# A nanobody against a UBP-type domain from Galactobacter valiniphilus

An arginine projects from a strand of this target, a UBP-type domain-containing protein from Galactobacter valiniphilus, and meets a glutamate and an aspartate of the starting nanobody. Aromatic side chains and an acidic strand lie nearby. All structures and outcomes here are model predictions, so experiments could show something different.

Target sequence: MSDDLSEFIDPSAVPSGTGCKECSAEGGWWFHLRRCTKCGHIGCCDSSPSQHARRHWEETGHRVLTSFEPGEEWYFDWQTGDGFDAGPRLADPQHHPLDQPAPGPASRVPANWQDLLHG

Starting nanobody: QVQLQESGGGLVQAGDSLRLSCAASGRTISTYAVGWFRQAPGKEREFVAGIGRSGRFTHYADFVKGRFTISRDNVKNTVYLQMNSLKPEDTAVYYCAAKEYVEPGDWEYNWDYWGQGTQVTVSS

This is the structural model for those sequences.
């Protein structure tokens, strides 16, 4: 039943930052943040305007991510399209700072952001 | 673009079962996650159930409480919602929707393609 995804999960990989670097470089914003379990890349979720977590998978083949949102402990496999709950503890931090808003960063989030989500 | 058409709605008595179908055309449903939503008059549309591309990843709204089951048949290009033990509060227009990927935190957000809806009415 379960696939062996261990080669795509490196528990020692440290998150690349607390936000989406690509969004920040482009002057954009994110809804939620995702963490690549292979290399620690932090990118904006698939509902975000720019979908940087998906782009990361497309560019690298790193098929597994986890949530970087406080209180969420799930994994997602791009290749199967399946979410799952079991995985090893990853290197800290486990989530973005609690005082960091979602969507974020506050200074770049437009007032009508809900209308601008991808889809 | 995928196009979606719901069917199988109707008028039933409380306690009855119905099976809704979401048939896809234009593109194969196999590359999409599918969600079912419902909207009663005067209420916001709400998520009911969703199924990932593979069929193994599913999610249900809390109010479902094991009464509904979502499934997919990629050969028939169709997704189903089996609704058992129907209650008057299940009365609504039911919509199916599709998007390429659904992350576990995002079942309620950003669905790209929507059907026209099918009416389900449950009399007491």
């Amino acid at each position: 039943m379960s696939d062996d995804l261990s080669e795509f999960i490196d528990p020692s990989a440290v998150p690349s930052g607390t936000g989406c670097k690509e969004c920040s470089a482009e002057g954009g914003w994110w809804f939620h943040l995702r963490r690549c379990t292979k290399c620690g890349h932090i990118g904006c979720c698939d509902s975000s305007p720019s979908q940087h977590a998906r782009r990361h998978w497309e560019e690298t083949g790193h098929r597994v991510l986890t949530s970087f949102e406080p209180g969420e402990e799930w994994y997602f496999d791009w290749q199967t399209g399946d979410g799952f709950d079991a995985g090893p503890r990853l290197a800290d931090p486990q989530h973005h700072p609690l005082d960091q808003p979602a969507p974020g960063p506050a200074s770049r989030v437009p007032a009508n952001w809900q209308d601008l989500l991808h889809g | 673009q995928v196009q979606l058409q719901e069917s199988g709605g109707g008028l039933v008595q409380a306690g009855d079962s119905l099976r809704l179908s979401c048939a896809a055309s234009g593109r194969t449903i196999s590359t999409y996650a599918v969600g079912w939503f419902r909207q009663a008059p005067g209420k916001e549309r709400e998520f009911v159930a969703g199924i990932g591309r593979s069929g193994r990843f599913t999610h249900y709204a809390d109010f479902v409480k094991g009464r509904f089951t979502i499934s997919r048949d990629n050969v028939k290009n169709t997704v189903y919602l089996q609704m058992n033990s129907l209650k008057p509060e299940d009365t609504a227009v039911y919509y199916c929707a599709a998007k390429e990927y659904v992350e576990p935190g995002d079942w309620e957000y950003n669905w790209d393609y929507w059907g026209q809806g099918t009416q389900v009415t449950v009399s007491s």

Numbering runs sequentially along each chain, with no antibody scheme. Each candidate is compared with the parent, meaning the best design so far.

## CDR3 on the aromatic face

The first candidate has glycine in place of the binder's Tyr101, which rests against target Arg54, Trp57, Phe76 and Trp78. According to the prediction, it binds worse than the parent. Glycine only grazes target Phe76 and Gly81, and the salt bridge from binder Glu100 to target Arg54 disappears. Removing the side chain probably leaves the aromatic patch uncovered.

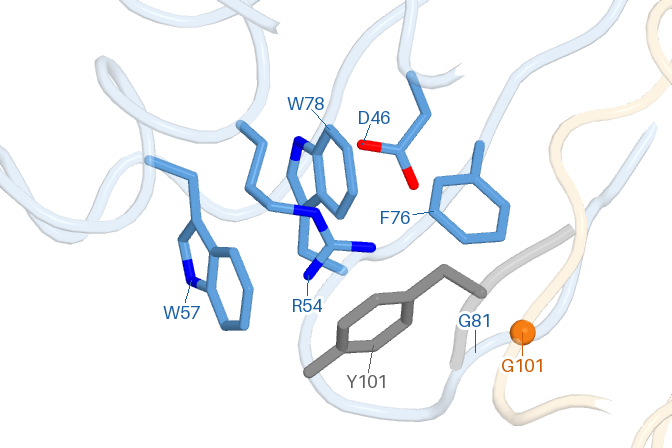
Glycine in place of binder Tyr101 near target Arg54, Trp57, Phe76 and Trp78, with the old side chain gray, the new residue orange and the target's residues blue. Each close-up shows one of several predicted models, with close polar atoms joined by dashes; only those that persist from model to model count as bonds in the text.

Next come phenylalanine in place of binder Pro104 and threonine in place of Tyr109. The proline sits against target Trp74, Phe76 and Gly83, and the tyrosine against target Phe31. For predicted binding, the pair is very harmful. The model cannot place the binder reliably. Lost loop rigidity, crowding or lost aromatic contact could each contribute.

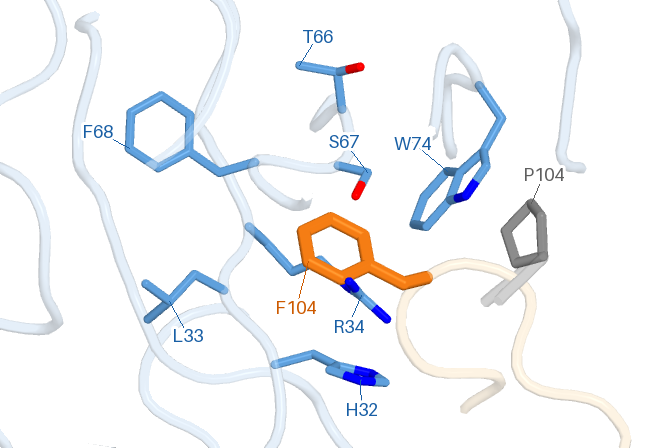
Phenylalanine in place of binder Pro104, laid onto the parent's pose near target Arg34, Phe68 and Trp74.

## CDR2 at the acidic strand, CDR3 at the tail

Now take asparagine in place of binder Ser54, which hydrogen-bonds to target Asp82. The short version: likely worse binding. Asparagine bonds to Asp82 through both side chain and backbone, but binder Arg56 loses its salt bridge there, and Glu100 loses its bridge to target Arg54. The new bonds may come at the price of a shifted fit.

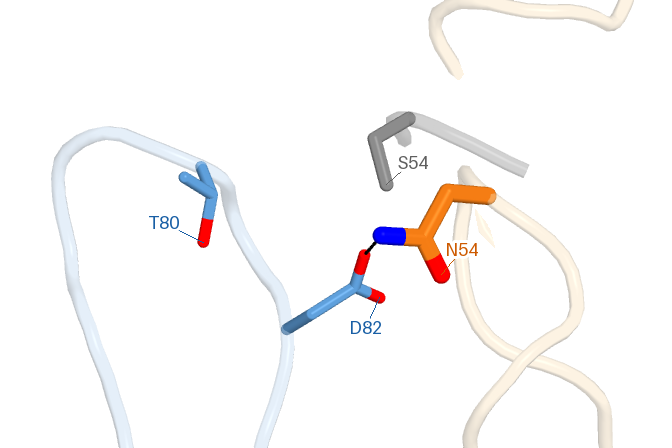
Asparagine in place of binder Ser54, beside target Thr80 and Asp82.

The next candidate has tyrosine in place of binder Phe57 and glutamine in place of Asn110. Phe57 lies on target Asp82 and Gly83, while Asn110 hydrogen-bonds to target Ser47 and touches Leu117 and His118 in the C-terminal tail. Once both replacements are made, the binder is expected to grip more tightly, and this becomes the parent.

Tyr57 lies against target Gly83 and Phe84 and hydrogen-bonds to Asp85. Gln110 gives up Ser47 but reaches along the tail to Gly119. The backbone of binder Arg53 and Ser54 also engages target Asp82. Either replacement could be responsible.

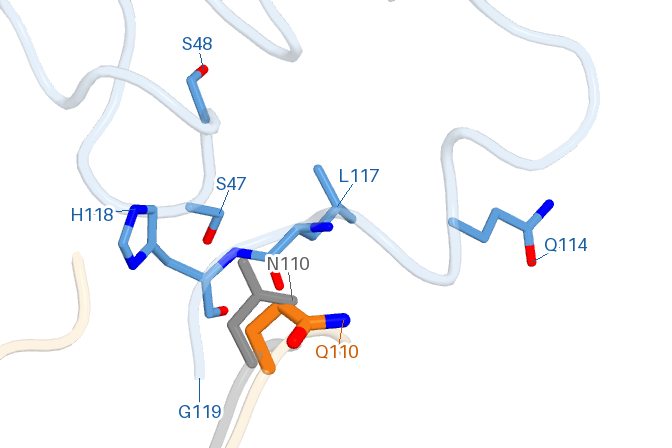
Glutamine in place of binder Asn110, near target Ser47, Leu117, His118 and Gly119.

Here we have glutamate in place of binder Tyr101 and phenylalanine in place of Gln110. The tyrosine covers target Arg54, Phe76, Trp78 and Gly81, and the glutamine lies along the tail. This variant loses predicted affinity. Glu101 forms a salt bridge with target Arg54 but abandons the aromatic rings, while Phe110 keeps the tail and adds target Phe31. An exposed salt bridge may be poor compensation for hydrophobic contact, though the phenylalanine could share the blame.

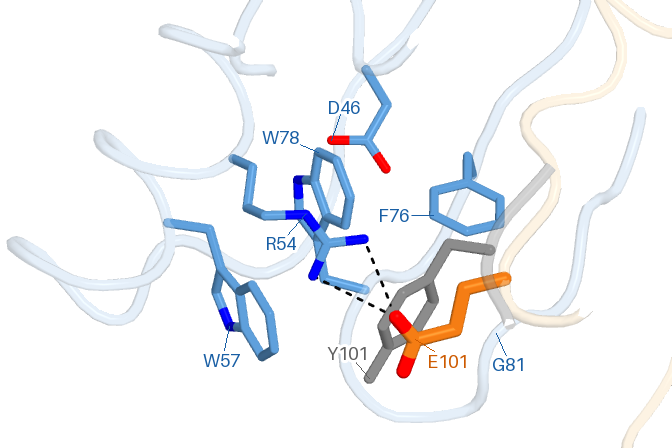
Glutamate in place of binder Tyr101, near target Arg54, Phe76 and Trp78.

Then comes phenylalanine in place of binder Tyr57, with tyrosine in place of Trp111. Tyr57 contacts target Gly83, Phe84 and Asp85, whereas Trp111 only brushes target Gly119. From what the model says, the pair likely diminishes binding. Phe57 retains only Gly83, and Tyr111 makes no lasting contact. This fits a useful role for the Tyr57 hydroxyl, although the tryptophan may also have supported the loop.

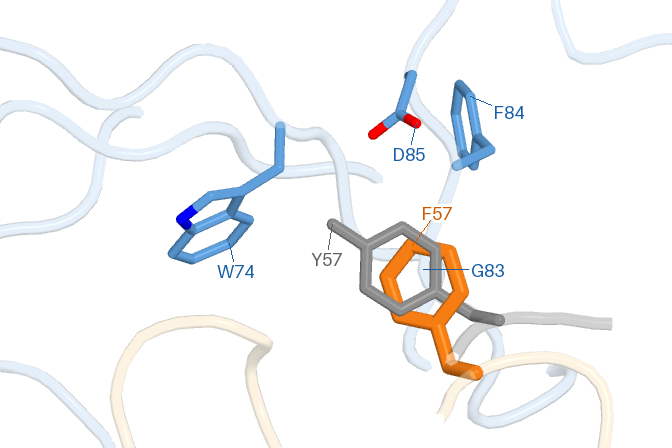
Phenylalanine in place of binder Tyr57, near target Trp74, Gly83, Phe84 and Asp85.

## Around the target's Arg34

This candidate has serine in place of binder Asp106 and tryptophan in place of Tyr109. The aspartate forms a salt bridge with target Arg34 and a hydrogen bond with His32, and the tyrosine leans on target Phe31. The prediction has it binding worse than the parent. Trp109 still meets Phe31, but Ser106 hardly reaches Arg34, and some CDR2 contacts fall away. The missing charge is a plausible cause, though it is not isolated.

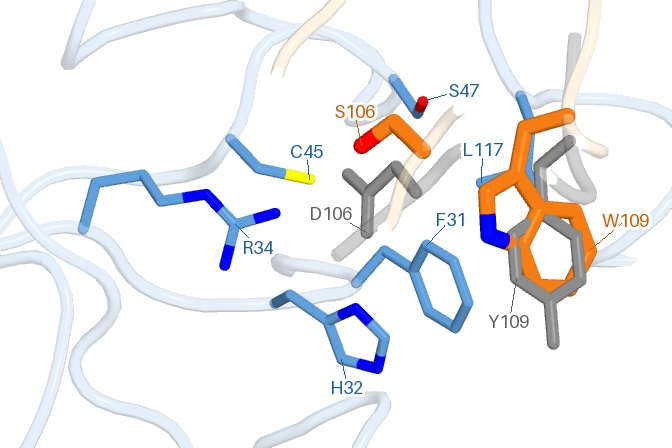
Serine in place of binder Asp106 and tryptophan in place of Tyr109, near target Phe31, His32 and Arg34.

Consider leucine in place of binder Glu103. The glutamate pairs with target Arg34, hydrogen-bonds to the backbone of Asp46, and lies against Cys45, Trp74 and Phe76. The replacement is computed to be harmful to binding. Leucine settles among target Leu65, Trp74, Phe76 and Trp78, but cannot make either polar interaction. Despite the hydrophobic surroundings, this spot seems to need a carboxylate.

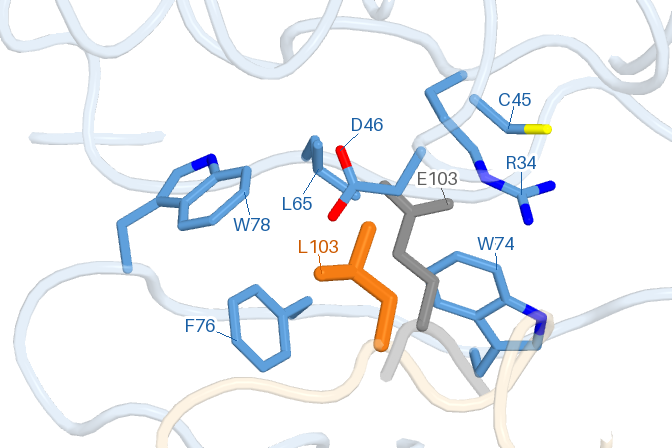
Leucine in place of binder Glu103, among target Arg34, Leu65, Trp74, Phe76 and Trp78.

## The strands and the tail

Next are phenylalanine in place of binder Ser54, which bonds to target Asp82, and lysine in place of Pro104, which sits on target Trp74, Phe76 and Gly83. In short: likely much worse binding. No dependable bound structure emerges. Both replacements put large side chains where compact ones sat, and either might disrupt docking.

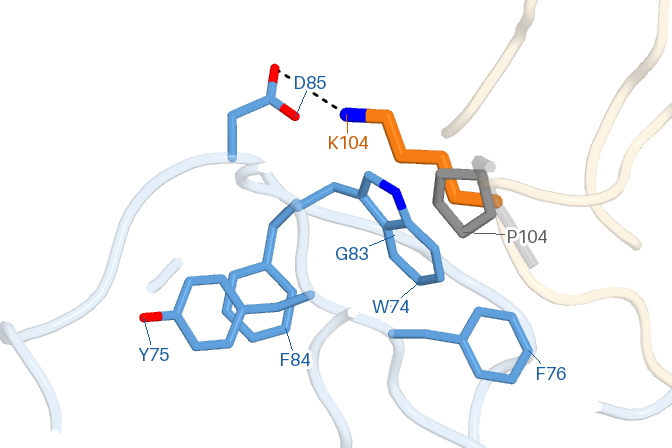
Lysine in place of binder Pro104, near target Trp74, Phe76 and Gly83.

Now try valine in place of binder Gln110, which touches target Leu117, His118 and Gly119. With this replacement, the binder is expected to grip about as tightly as the parent, which stays. Valine keeps those tail contacts and adds target Ser47, suggesting that the glutamine amide is dispensable.

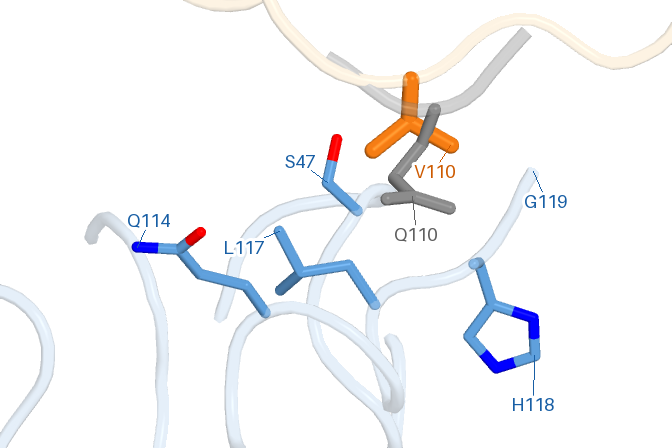
Valine in place of binder Gln110, near target Ser47, Leu117, His118 and Gly119.

## The CDR3 acids and the start of CDR2

One candidate combines glycine in place of binder Glu103, a partner of target Arg34, with isoleucine in place of Tyr109, which rests on target Phe31. Its predicted affinity drops sharply. The model finds no convincing way to dock it. Glycine removes both charge and packing, and loosens the loop, but the isoleucine may contribute too.

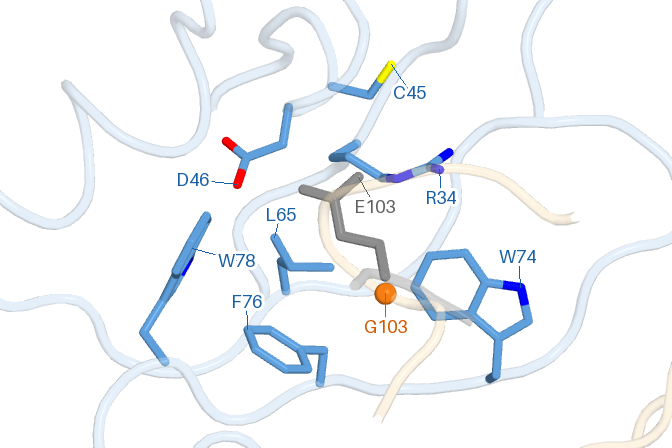
Glycine in place of binder Glu103, near target Arg34, Cys45, Trp74 and Phe76.

Another has asparagine in place of binder Gly52, which makes only glancing contact with target Asp82. The model says this likely diminishes binding a great deal. Asn52 finds no steady partner, binder Arg53 and Ser54 lose their backbone bonds to target Asp82, and Tyr57 releases target Asp85. Glycine probably provides the room or backbone shape that lets its neighbors bind.

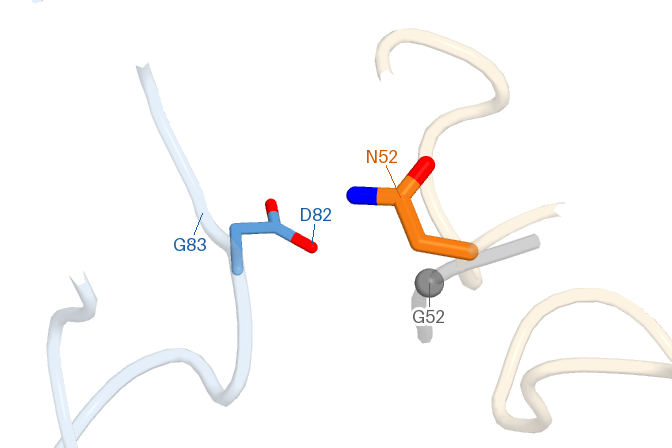
Asparagine in place of binder Gly52, beside target Asp82 and Gly83.

Then there is proline in place of binder Asp106, which bonds to target His32 and Arg34. According to the prediction, this variant binds far worse than the parent. Its position on the target is uncertain. Proline removes the charge and the backbone NH while restricting the loop, so the damage may go beyond the salt bridge.

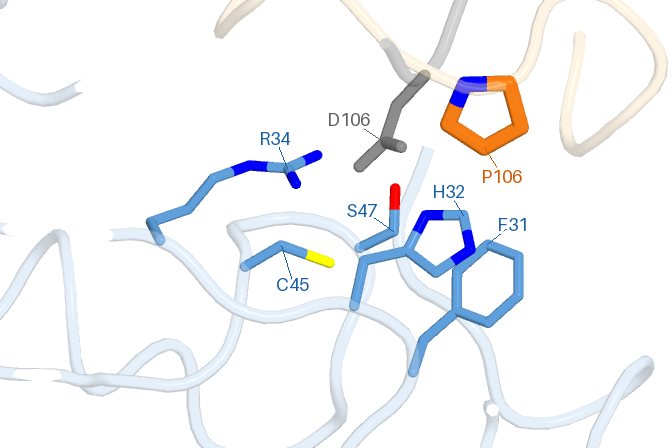
Proline in place of binder Asp106, near target Phe31, His32, Arg34 and Ser47.

The following candidate has arginine in place of binder Glu103, at target Arg34, and serine in place of Trp111, which skims target Gly119. For modelled binding, the combination is severely harmful. No trustworthy complex results. A positive charge facing Arg34 should be repelled, although losing the tryptophan might also unsettle CDR3.

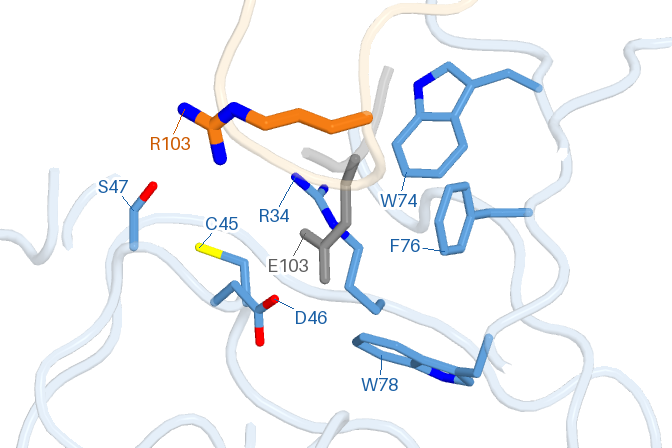
Arginine in place of binder Glu103, near target Arg34, Asp46, Trp74 and Phe76.

## From Asp82 across the CDR3 face

Here the replacements are threonine in place of binder Ser54, which bonds to target Asp82, and serine in place of Gln110, which lies on the tail. The short version: likely better binding, so this becomes the parent.

Thr54 keeps the hydrogen bonds and also packs against Asp82. Ser110 stays on the tail and bonds to target Ser47 and the His118 backbone. Elsewhere, binder Lys99 pairs with target Asp46, and Asp106 bonds to Ser47. Small hydroxyl side chains seem to suit both spots, but their contributions cannot be separated.

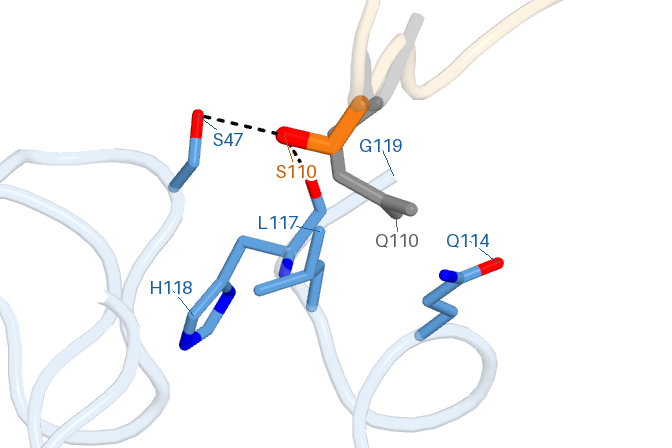
Serine in place of binder Gln110, near target Ser47, Leu117, His118 and Gly119.

Next is isoleucine in place of binder Tyr101, which spreads over target Arg54, Trp57, Phe76, Trp78 and Gly81. Once it is made, the binder is predicted to grip more tightly, and it is carried forward.

Isoleucine touches only target Phe76 and Trp78. The backbone of binder Gly55 and Arg56 now bonds to target Asp82, and Tyr57 reaches target Trp74, while the Tyr57 bond to Asp85 and the Lys99 bridge to Asp46 are lost. Unlike glycine, isoleucine still covers the aromatic patch, and being smaller than tyrosine it may let CDR2 settle closer.

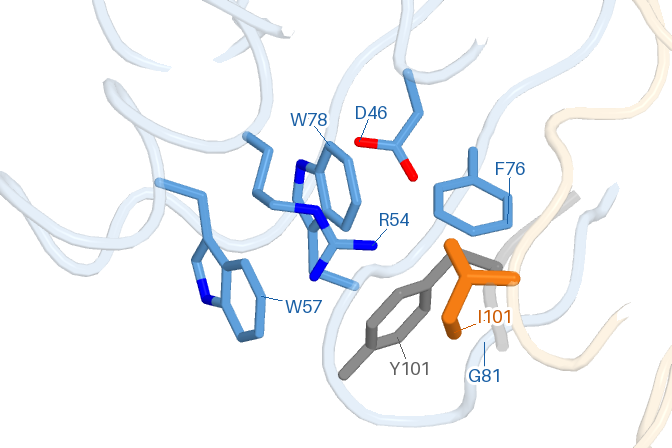
Isoleucine in place of binder Tyr101, near target Arg54, Phe76 and Trp78.

Another pairing puts methionine in place of binder Glu103 and asparagine in place of Asp106. Both acids form salt bridges with target Arg34. Glu103 also sits close to the like charge of target Asp46, and Asp106 bonds to target His32 and Ser47. The variant loses predicted affinity. Met103 packs among target Arg34, Leu65 and the aromatic rings, and Asn106 hydrogen-bonds to Arg34 and Ser47. Both salt bridges are gone, which probably outweighs any relief of repulsion.

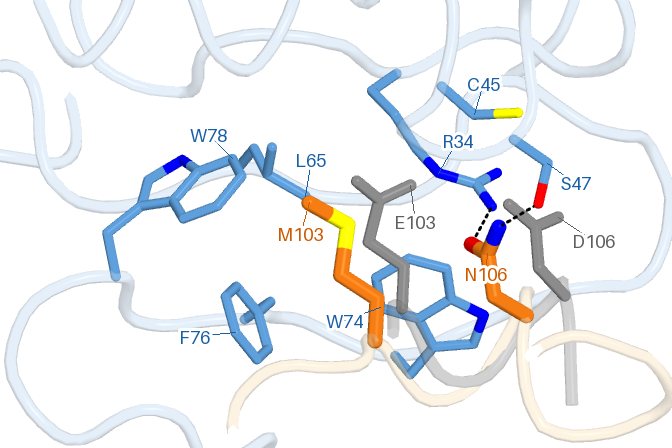
Methionine in place of binder Glu103 and asparagine in place of Asp106, near target Arg34, Ser47, Trp74 and Phe76.

## The whole interface

The best design carries Thr54, Tyr57, Ile101 and Ser110. It is predicted to bind far better than the starting nanobody, and its interface is modelled with confidence.

Final sequence: QVQLQESGGGLVQAGDSLRLSCAASGRTISTYAVGWFRQAPGKEREFVAGIGRTGRYTHYADFVKGRFTISRDNVKNTVYLQMNSLKPEDTAVYYCAAKEIVEPGDWEYSWDYWGQGTQVTVSS

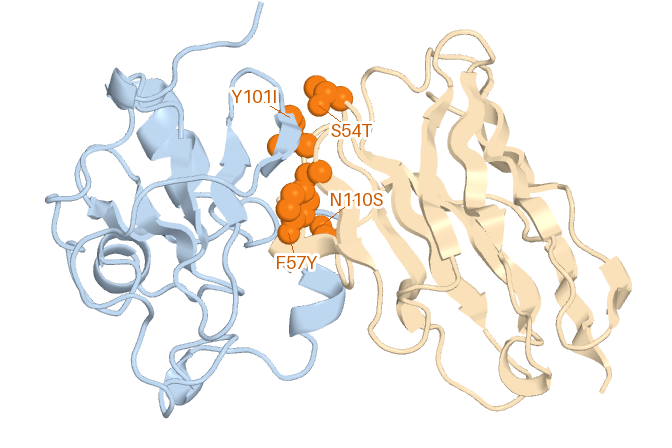
The final complex, with the target pale blue, the binder pale orange and the side chains that differ from the start as orange spheres.

The predictions favor two acids, binder Glu103 and Asp106, around target Arg34. Every candidate that replaces either one fares worse. On the target's aromatic face, they favor a moderately sized hydrophobic residue at binder position 101, against Phe76 and Trp78. Binder Pro104 and Tyr109 look worth keeping, though neither is tested alone.

At target Asp82, the predictions favor a CDR2 loop that offers its backbone for hydrogen bonding, with glycine at 52, a small hydroxyl side chain at 54 and tyrosine at 57. Binder position 110 is more tolerant, with serine in the best design linking target Ser47 and the tail. They argue against a neutral or positive residue at 103, proline at 106, an empty position 101, and an asparagine crowding position 52.